Notes on a minibinder against a MarR-family transcriptional regulator

The target is a MarR family transcriptional regulator from Sediminispirochaeta; the sequence may be one domain of it. MarR-family proteins typically bind DNA and control gene expression. The binder is a 92-residue minibinder. Every structure and binding outcome below was computed; nothing here was measured.

Target sequence: MNKELLLFTFLSVAKELHKQAFGLVEEIGVHHGQPRLVNLLREKDGRSLSEIAGLLHSETATISKMVKRMEHAGYLVRRSDPNDNRVTRIFLSASGRALGDKIDELHQKMNDLLCAPLSNEEERTLHTILKKIQAAIQENEKQS
Starting binder sequence: SGDKELNEYERKVFDSIVVMELLGNYNAFKKVHDKLDKVKTVSEAIDILDKVIKEVEEDEDDEDEDEKEEMLKLYRKLKKQLKKYRKKLKKQ

In the starting model, binder helix 1 lay along the target's F8, L11, A14 and H18, with Y9, K12 and S16 all on F8. Binder helix 2 covered the target's F22 and V25 and reached the lysines K15 and K19, which D37 paired with by charge. A binder loop and the start of helix 4 faced the target's H31, H32, K65 and R69. Each trial below was made on the working design, the best predicted binder so far.

Trial 1. The edits were Y26F and F29A, both in binder helix 2. Y26 touched the target's H18, F22, V25 and M110; F29 lay against K15, K19 and F22. Consider Y26F/F29A, which was predicted to worsen binding; the working design stayed as it was. F26 kept its predecessor's contacts and added A21, but A29 held only F22. Alanine's small side chain probably left part of this surface uncovered, though the two edits were not separated.

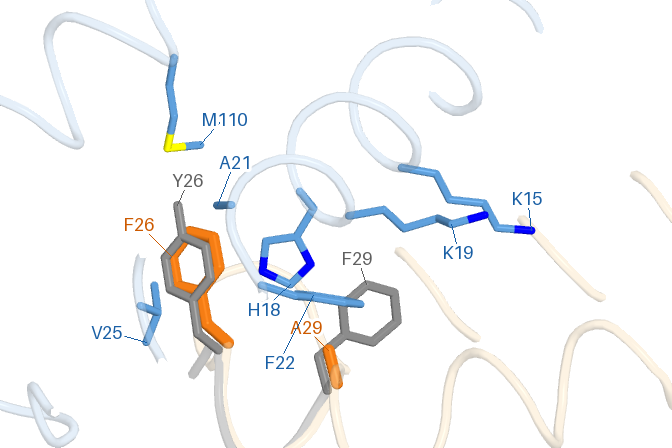
Close-up of Y26F/F29A, with the old side chains in gray, the new ones in orange, and target residues K15, H18, K19, A21, F22, V25 and M110 in blue. Here and below, any dashes link polar atoms that lie close in one sampled model; the discussion ignores those that don't recur across predictions.

Trial 2. The edits were H33E in helix 2 and E67Y in helix 4. H33 sat on the target's K19 and F22; E67 met H31 and hydrogen-bonded to the backbone of H32. The predicted effect of H33E/E67Y on binding was null, and neither edit was kept. E33 held both contacts and gained a salt bridge with K19, while Y67 made only slight contact with H31 and R69. The new charge pairing may have offset what was lost at 67.

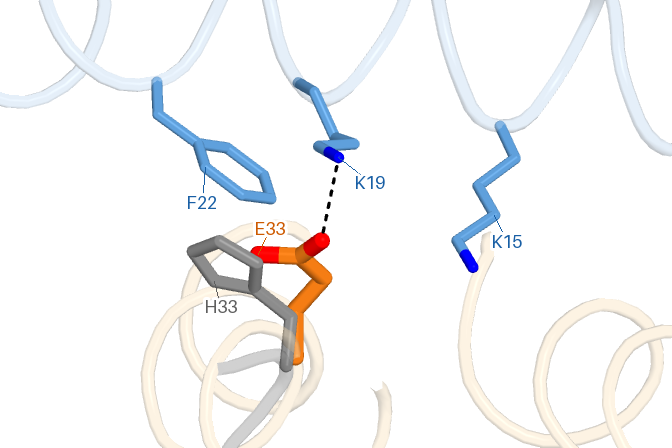
Close-up of H33E, with target residues K15, K19 and F22.

Trial 3. The edits were M20S in helix 1 with Y26E and H33D in helix 2. M20 covered the target's L11, Y26 spanned H18, F22, V25 and M110, and H33 lay on K19 and F22. The M20S/Y26E/H33D substitution was predicted to reduce affinity for the target by a large margin, and the working design was unchanged. The model of this variant was too uncertain to read new contacts from. Putting polar or charged groups where the target offers L11, F22 and V25 is a plausible cause.

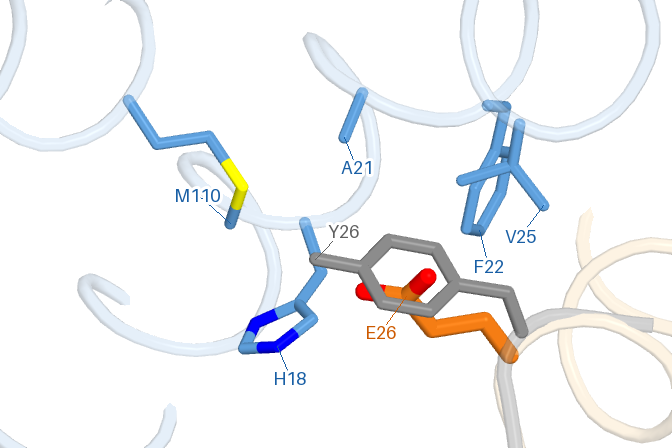
Close-up of Y26E, with target residues H18, A21, F22, V25 and M110.

Trial 4. The edits were M20I in helix 1 and D66F in helix 4. M20 touched the target's L11, and D66 lay against K65. Swapped into the working design, M20I/D66F was predicted to boost binding, and both edits were carried forward. I20 kept L11, while F66 reached Q34, L56, S58, T62, I63 and M66. Nearby, E70 exchanged its contact with H32 for a salt bridge with R36. A large nonpolar ring likely suits L56, I63 and M66 better than an acid does, but M20I was not tested apart.

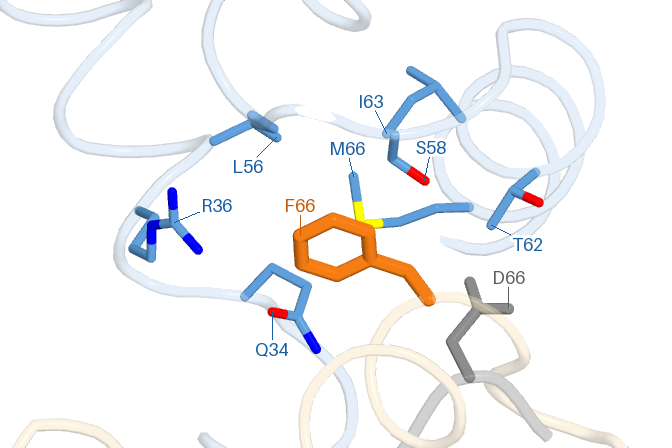
Close-up of D66F, with target residues Q34, R36, L56, S58, T62, I63 and M66.

Trial 5. The edits were N27Q and K30V in helix 2 and D64Q in the loop before helix 4. N27 grazed the target's H31, K30 covered F22 and paired with E26, and D64 hydrogen-bonded to Q34. After N27Q/K30V/D64Q, the binder was predicted to hold the target more loosely than the working design did, so that design stood. V30 kept F22 but, being uncharged, could not pair with E26; Q27 and Q64 made only slight contacts. F29 and H33 also came off F22. Which edit mattered most is unresolved.

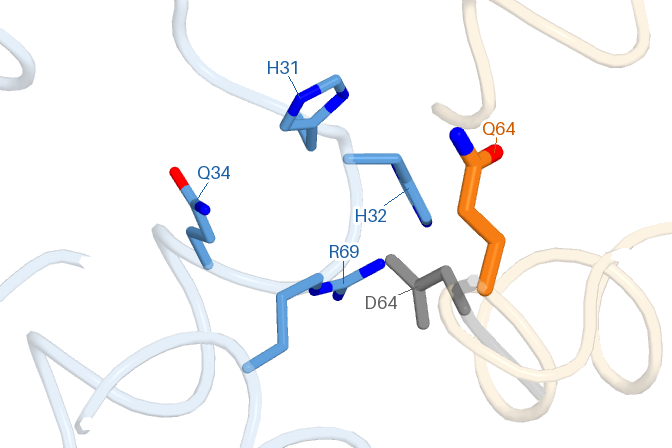
Close-up of D64Q, with target residues H31, H32, Q34 and R69.

Trial 6. The edits were Y26E and F29M in helix 2, again with D64Q in the loop. Y26 touched the target's H18, V25 and M110, F29 covered K15, K19 and F22, and D64 hydrogen-bonded to Q34. Per the computation, Y26E/F29M/D64Q appeared to compromise binding badly; nothing was carried forward. E26 kept only H18, M29 met H18 and F22, and Q64 merely grazed R69. An acid at 26 is probably a poor partner for nonpolar V25 and M110, though three edits share the result.

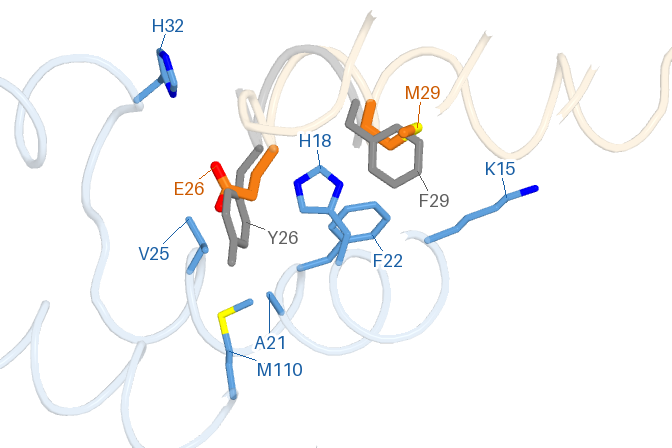
Close-up of Y26E/F29M, with target residues K15, H18, A21, F22, V25, H32 and M110.

Trial 7. The edits were D64Y in the loop and E69K in helix 4. D64 hydrogen-bonded to the target's Q34, and E69 to S58 and T62. Consider D64Y/E69K, which was predicted to improve binding; both edits joined the working design. Y64 lay against H31 and R69, and K69 kept its hydrogen bond to T62. Around them, D62 gained a salt bridge with K65, and E65 a hydrogen bond to T62. Tyrosine's larger aromatic surface may explain part of the gain.

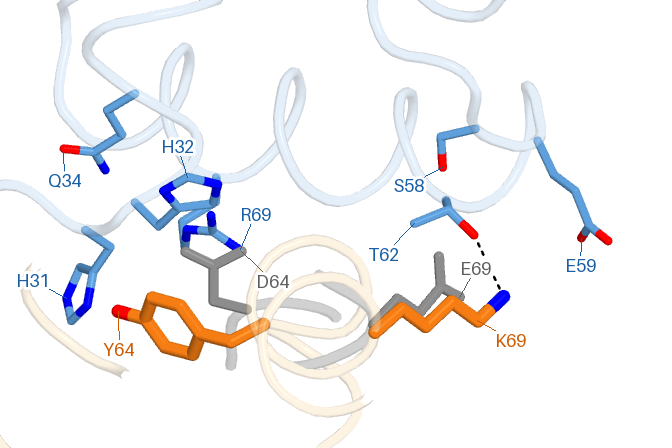
Close-up of D64Y/E69K, with target residues H31, H32, Q34, S58, E59, T62 and R69.

Trial 8. The edits were Y9L in helix 1, G24S in the loop after it, and V52T in helix 3. Y9 sat on the target's F8, G24 only grazed H18 and H32, and V52 had no steady target contact. The predicted effect of Y9L/G24S/V52T on binding was strongly unfavorable, and the working design stayed. L9 still covered F8, while S24 and T52 had no steady contact with the target. The contacts do not explain so large a drop.

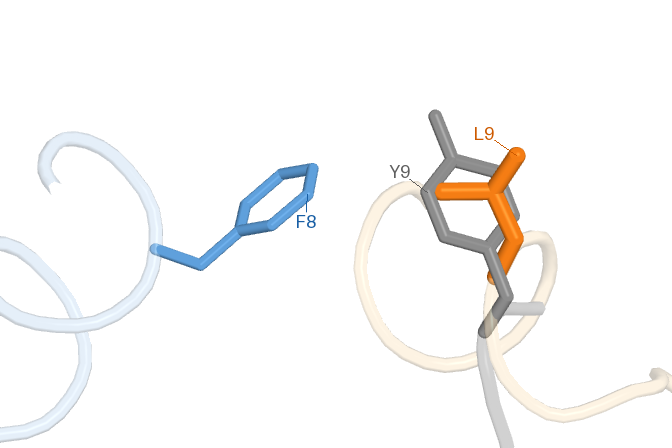
Close-up of Y9L, with target residue F8.

Trial 9. The edits were Y26F in helix 2, Y64R in the loop and F66V in helix 4. Y26 touched the target's H18, A21, V25 and M110, Y64 met H31 and R69, and F66 filled the area around L56, T62, I63 and M66. The Y26F/Y64R/F66V substitution was predicted to reduce affinity for the target greatly, and it was dropped. F26 stayed well placed, R64 lost steady contact, and V66 kept only T62. Valine is probably too small to replace the ring, and R64 brought positive charge towards R69.

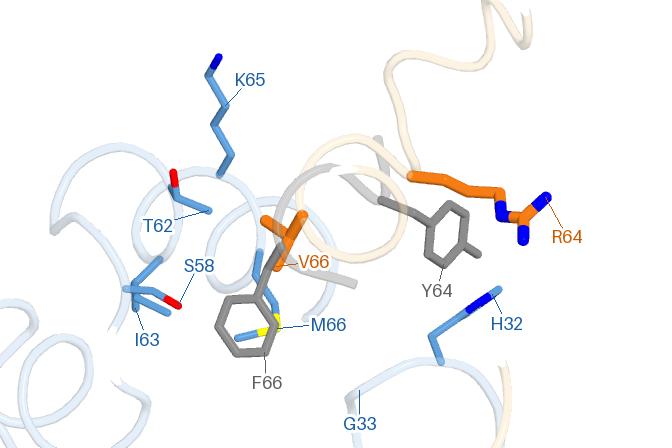
Close-up of Y64R/F66V, with target residues H32, G33, S58, T62, I63, K65 and M66.

Trial 10. The edits were K12V in helix 1 and D62E in the loop. K12 covered the target's F8 and paired with E4; D62 formed a salt bridge with K65. Swapped into the working design, K12V/D62E was predicted to impair binding, and the design was left alone. V12 stayed on F8, and E62 did little more than graze K65. Valine has no charge to offer E4, so lost charge pairing at both places is a likely reason.

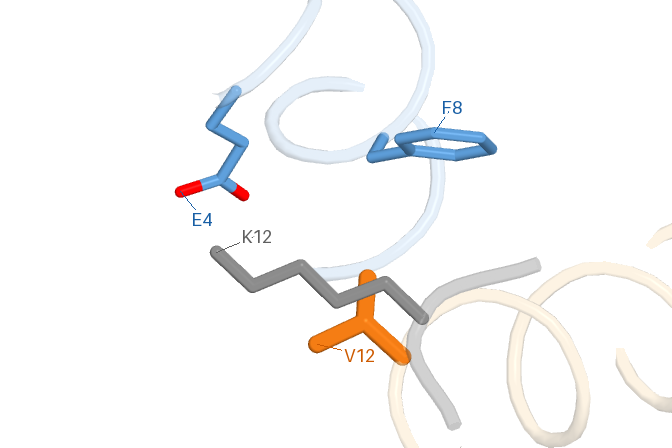
Close-up of K12V, with target residues E4 and F8.

Trial 11. The edits were S16A in helix 1 with E65A and E70S in helix 4. S16 touched the target's F8, E65 paired with K65 and hydrogen-bonded to T62, and E70 contacted H32 and paired with R36. After S16A/E65A/E70S, the binder was predicted to hold the target far more loosely than the working design did, and that design stood. A16 kept F8, but A65 and S70 had no steady target contact. Losing two acids that faced basic residues probably contributed.

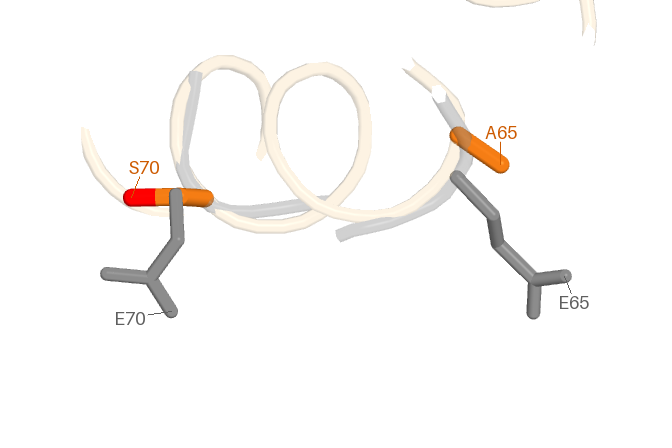
Close-up of E65A/E70S, with the old binder laid onto the new pose and no target residue close enough to be drawn.

Trial 12. The edits were Y9L and V19T, both in helix 1. Y9 covered the target's F8, and V19 touched L11 and K15. Per the computation, Y9L/V19T appeared to be neutral for binding, and neither edit was kept. L9 stayed on F8, while T19 made only slight contact with L11 and K15. Leucine is also nonpolar, which may be enough for F8 here.

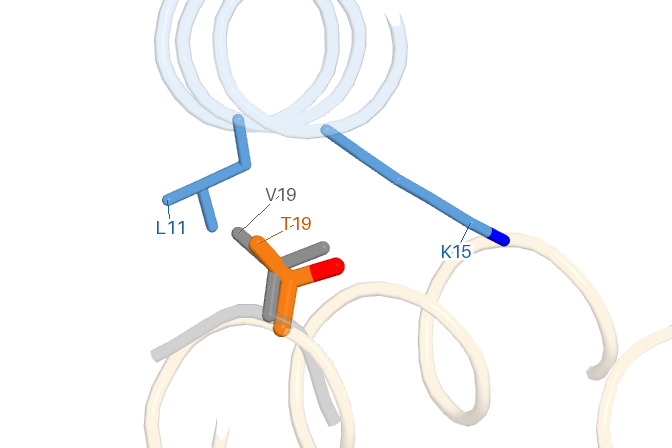
Close-up of V19T, with target residues L11 and K15.

Trial 13. The edits were E63R in the loop and E67M in helix 4. E63 lay against the target's R69 and hydrogen-bonded to it through its own backbone; E67 touched H31 and paired with R69. Consider E63R/E67M, which was predicted to worsen binding severely; the working design was retained. No dependable model of the variant emerged, so its contacts cannot be described. The charges suggest a cause: both acids near R69 were gone, and one had become another arginine.

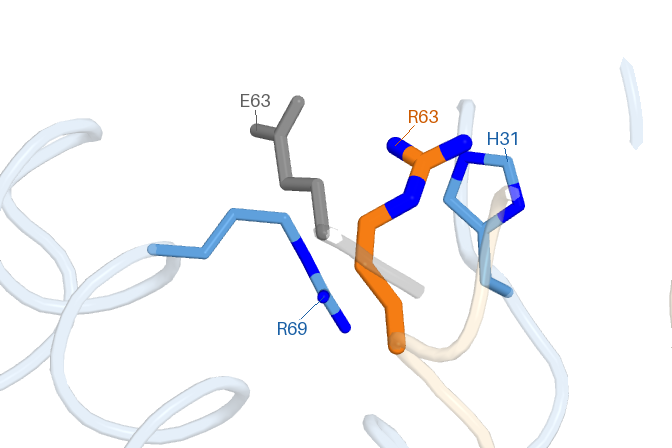
Close-up of E63R, with the variant laid onto the earlier design's pose and target residues H31 and R69.

Trial 14. The edits were L22Q in helix 1, K30V in helix 2 and D62E in the loop. L22 had no steady target contact, K30 covered the target's F22 and paired with E26, and D62 paired with K65. The predicted effect of L22Q/K30V/D62E on binding was strongly unfavorable, so nothing was carried forward. Q22 grazed H18, V30 kept only F22, and E62 only brushed K65. F29 and H33 lost F22 as well. Two weakened charge pairings may have contributed, but the edits were not separated.

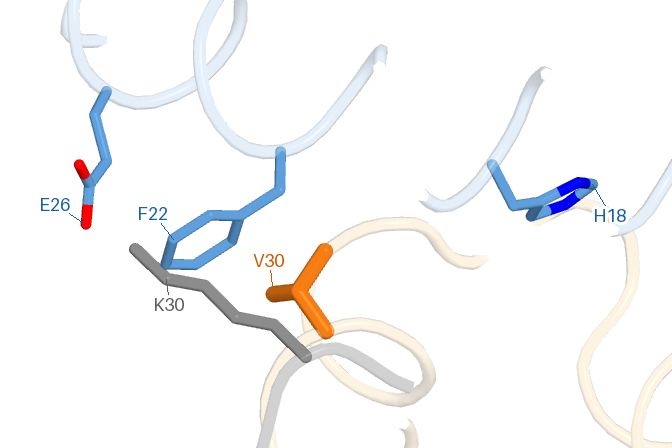
Close-up of K30V, with target residues H18, F22 and E26.

Trial 15. The edits were V18A and V19T in helix 1 and L74T in helix 4. V19 touched the target's L11 and K15; V18 and L74 had no steady target contact. The V18A/V19T/L74T substitution was predicted to enhance affinity for the target, and all three edits entered the working design. T19 kept L11 but not K15, and A18 and T74 still had no steady target contact. The interface contacts do not account for the gain.

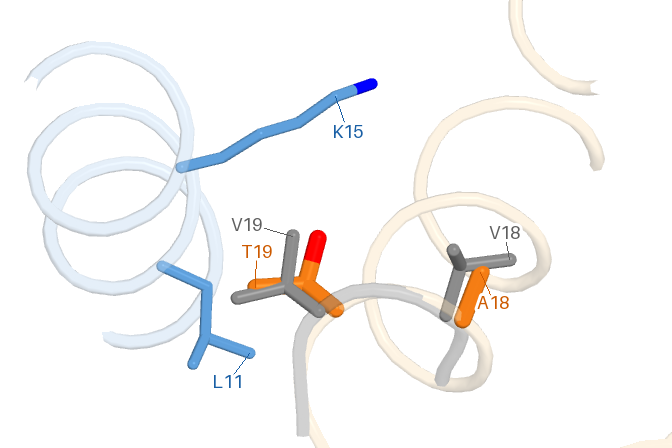
Close-up of V18A/V19T, with target residues L11 and K15.

Trial 16. The edits were K30I in helix 2 and Y64R in the loop. K30 covered the target's F22, and Y64 lay against R69. Swapped into the working design, K30I/Y64R was predicted to impair binding, and it was not kept. I30 stayed on F22, but F29 and H33 came away from it. R64 hydrogen-bonded to the backbone of H31 while still lying against R69. Two like charges close together there are a probable cost.

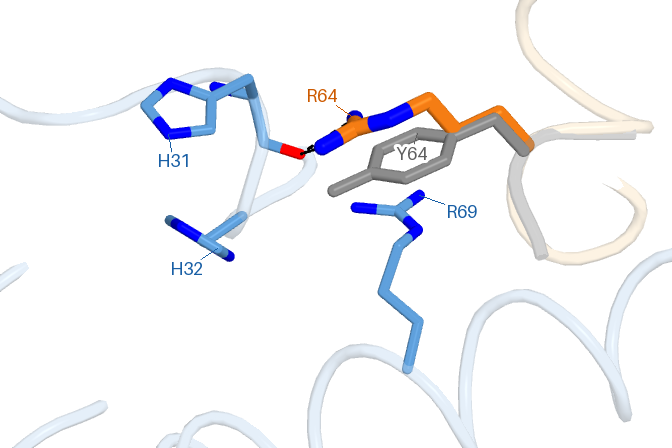
Close-up of Y64R, with target residues H31, H32 and R69.

Trial 17. The edits were S16A in helix 1 and K69E in helix 4. S16 touched the target's F8, and K69 hydrogen-bonded to T62. After S16A/K69E, the binder was predicted to hold the target about as tightly as the working design did, so that design was left unchanged. A16 kept F8, E69 only grazed S58 and T62, and F66 lost T62. The small nonpolar alanine seems acceptable beside F8, and the hydrogen bond from K69 seems dispensable.

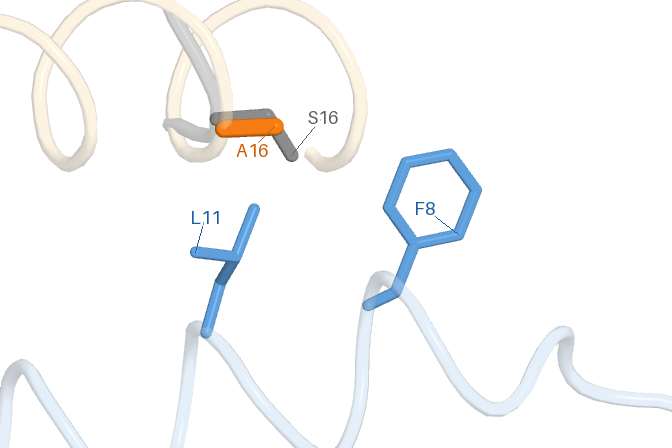
Close-up of S16A, with target residues F8 and L11.

Trial 18. The edits were K30Y in helix 2 and F66R in helix 4. K30 covered the target's F22; F66 filled the area around Q34, L56, S58, T62, I63 and M66. Per the computation, K30Y/F66R appeared to compromise binding heavily, and the working design stood. Y30 kept F22 and gained a hydrogen bond to E26, while R66 hydrogen-bonded to S58 and touched T62 but lost L56, I63 and M66. A charged side chain is probably a poor match for that nonpolar group.

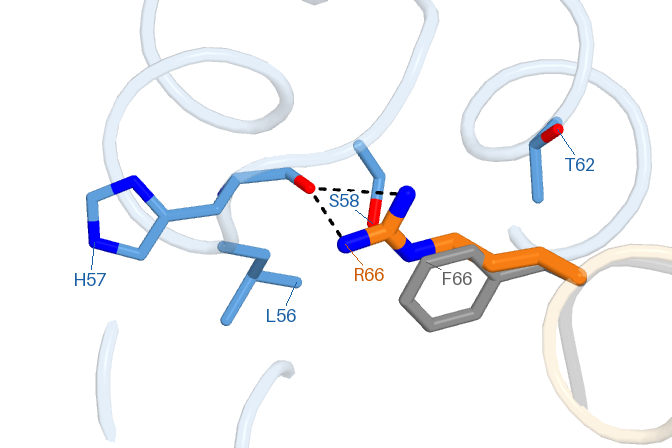
Close-up of F66R, with the old binder laid onto the new pose and target residues L56, H57, S58 and T62.

Trial 19. The edits were Y9F and I20R in helix 1 and K30I in helix 2. Y9 sat on the target's F8, I20 on L11 and K30 on F22. Consider Y9F/I20R/K30I, which was predicted to worsen binding by a wide margin; the working design was kept. F9 and I30 held their contacts, but R20 had no steady one, and F29 and H33 again left F22. Arginine's charge is a likely mismatch for L11, though it cannot be blamed alone.

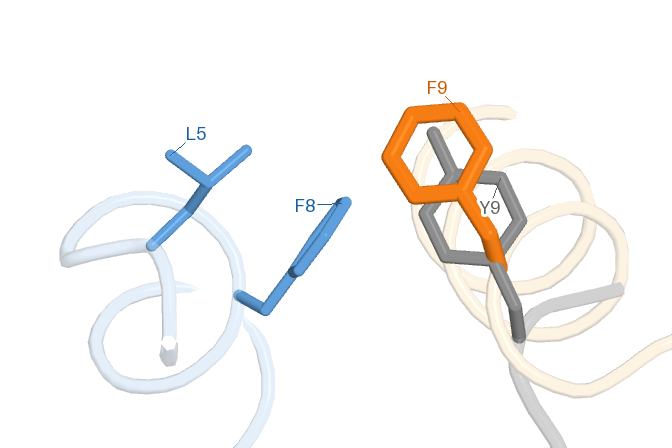
Close-up of Y9F, with target residues L5 and F8.

The best design overall was the one set in trial 15, carrying M20I/D66F, D64Y/E69K and V18A/V19T/L74T. It was predicted to bind far better than the starting design, with a confidently modelled interface.

Final binder sequence: SGDKELNEYERKVFDSIATIELLGNYNAFKKVHDKLDKVKTVSEAIDILDKVIKEVEEDEDDEYEFEKKEMLKTYRKLKKQLKKYRKKLKKQ

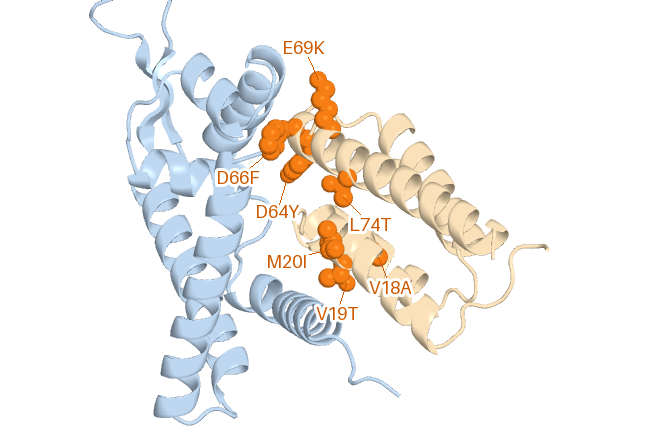
The whole final complex, with the target in pale blue, the binder in pale orange, and side chains that differ from the start shown as orange spheres.

What this target wants from a binder, as far as the predictions show, is a nonpolar face flanked by well-placed charge. On helix 1, they favor a nonpolar residue at 20 for the target's L11; serine and arginine there both came with large losses, always in company. Position 9 needs to cover F8, and leucine was tolerated in one pairing, as was alanine at 16. Threonine at 19 was neutral in one set and part of a gain in another.

On helix 2, the predictions favor aromatic residues at 26 and 29 around F22 and V25. Glutamate at 26 is best avoided, and phenylalanine there also appeared only in losing sets. Lysine at 30 looks worth keeping: valine, isoleucine and tyrosine all held F22, yet every set containing them lost.

At the other end, 66 wants a large nonpolar ring for L56, I63 and M66; valine and arginine fell short. Tyrosine at 64 is favored over arginine, which adds positive charge beside R69. Acids at 62, 63, 65, 67 and 70 face the target's K65, R69 and R36, and most sets that changed them lost; E67Y, paired with H33E, was neutral. Position 69 looks permissive. Since every trial combined edits, these remain leanings, not proofs.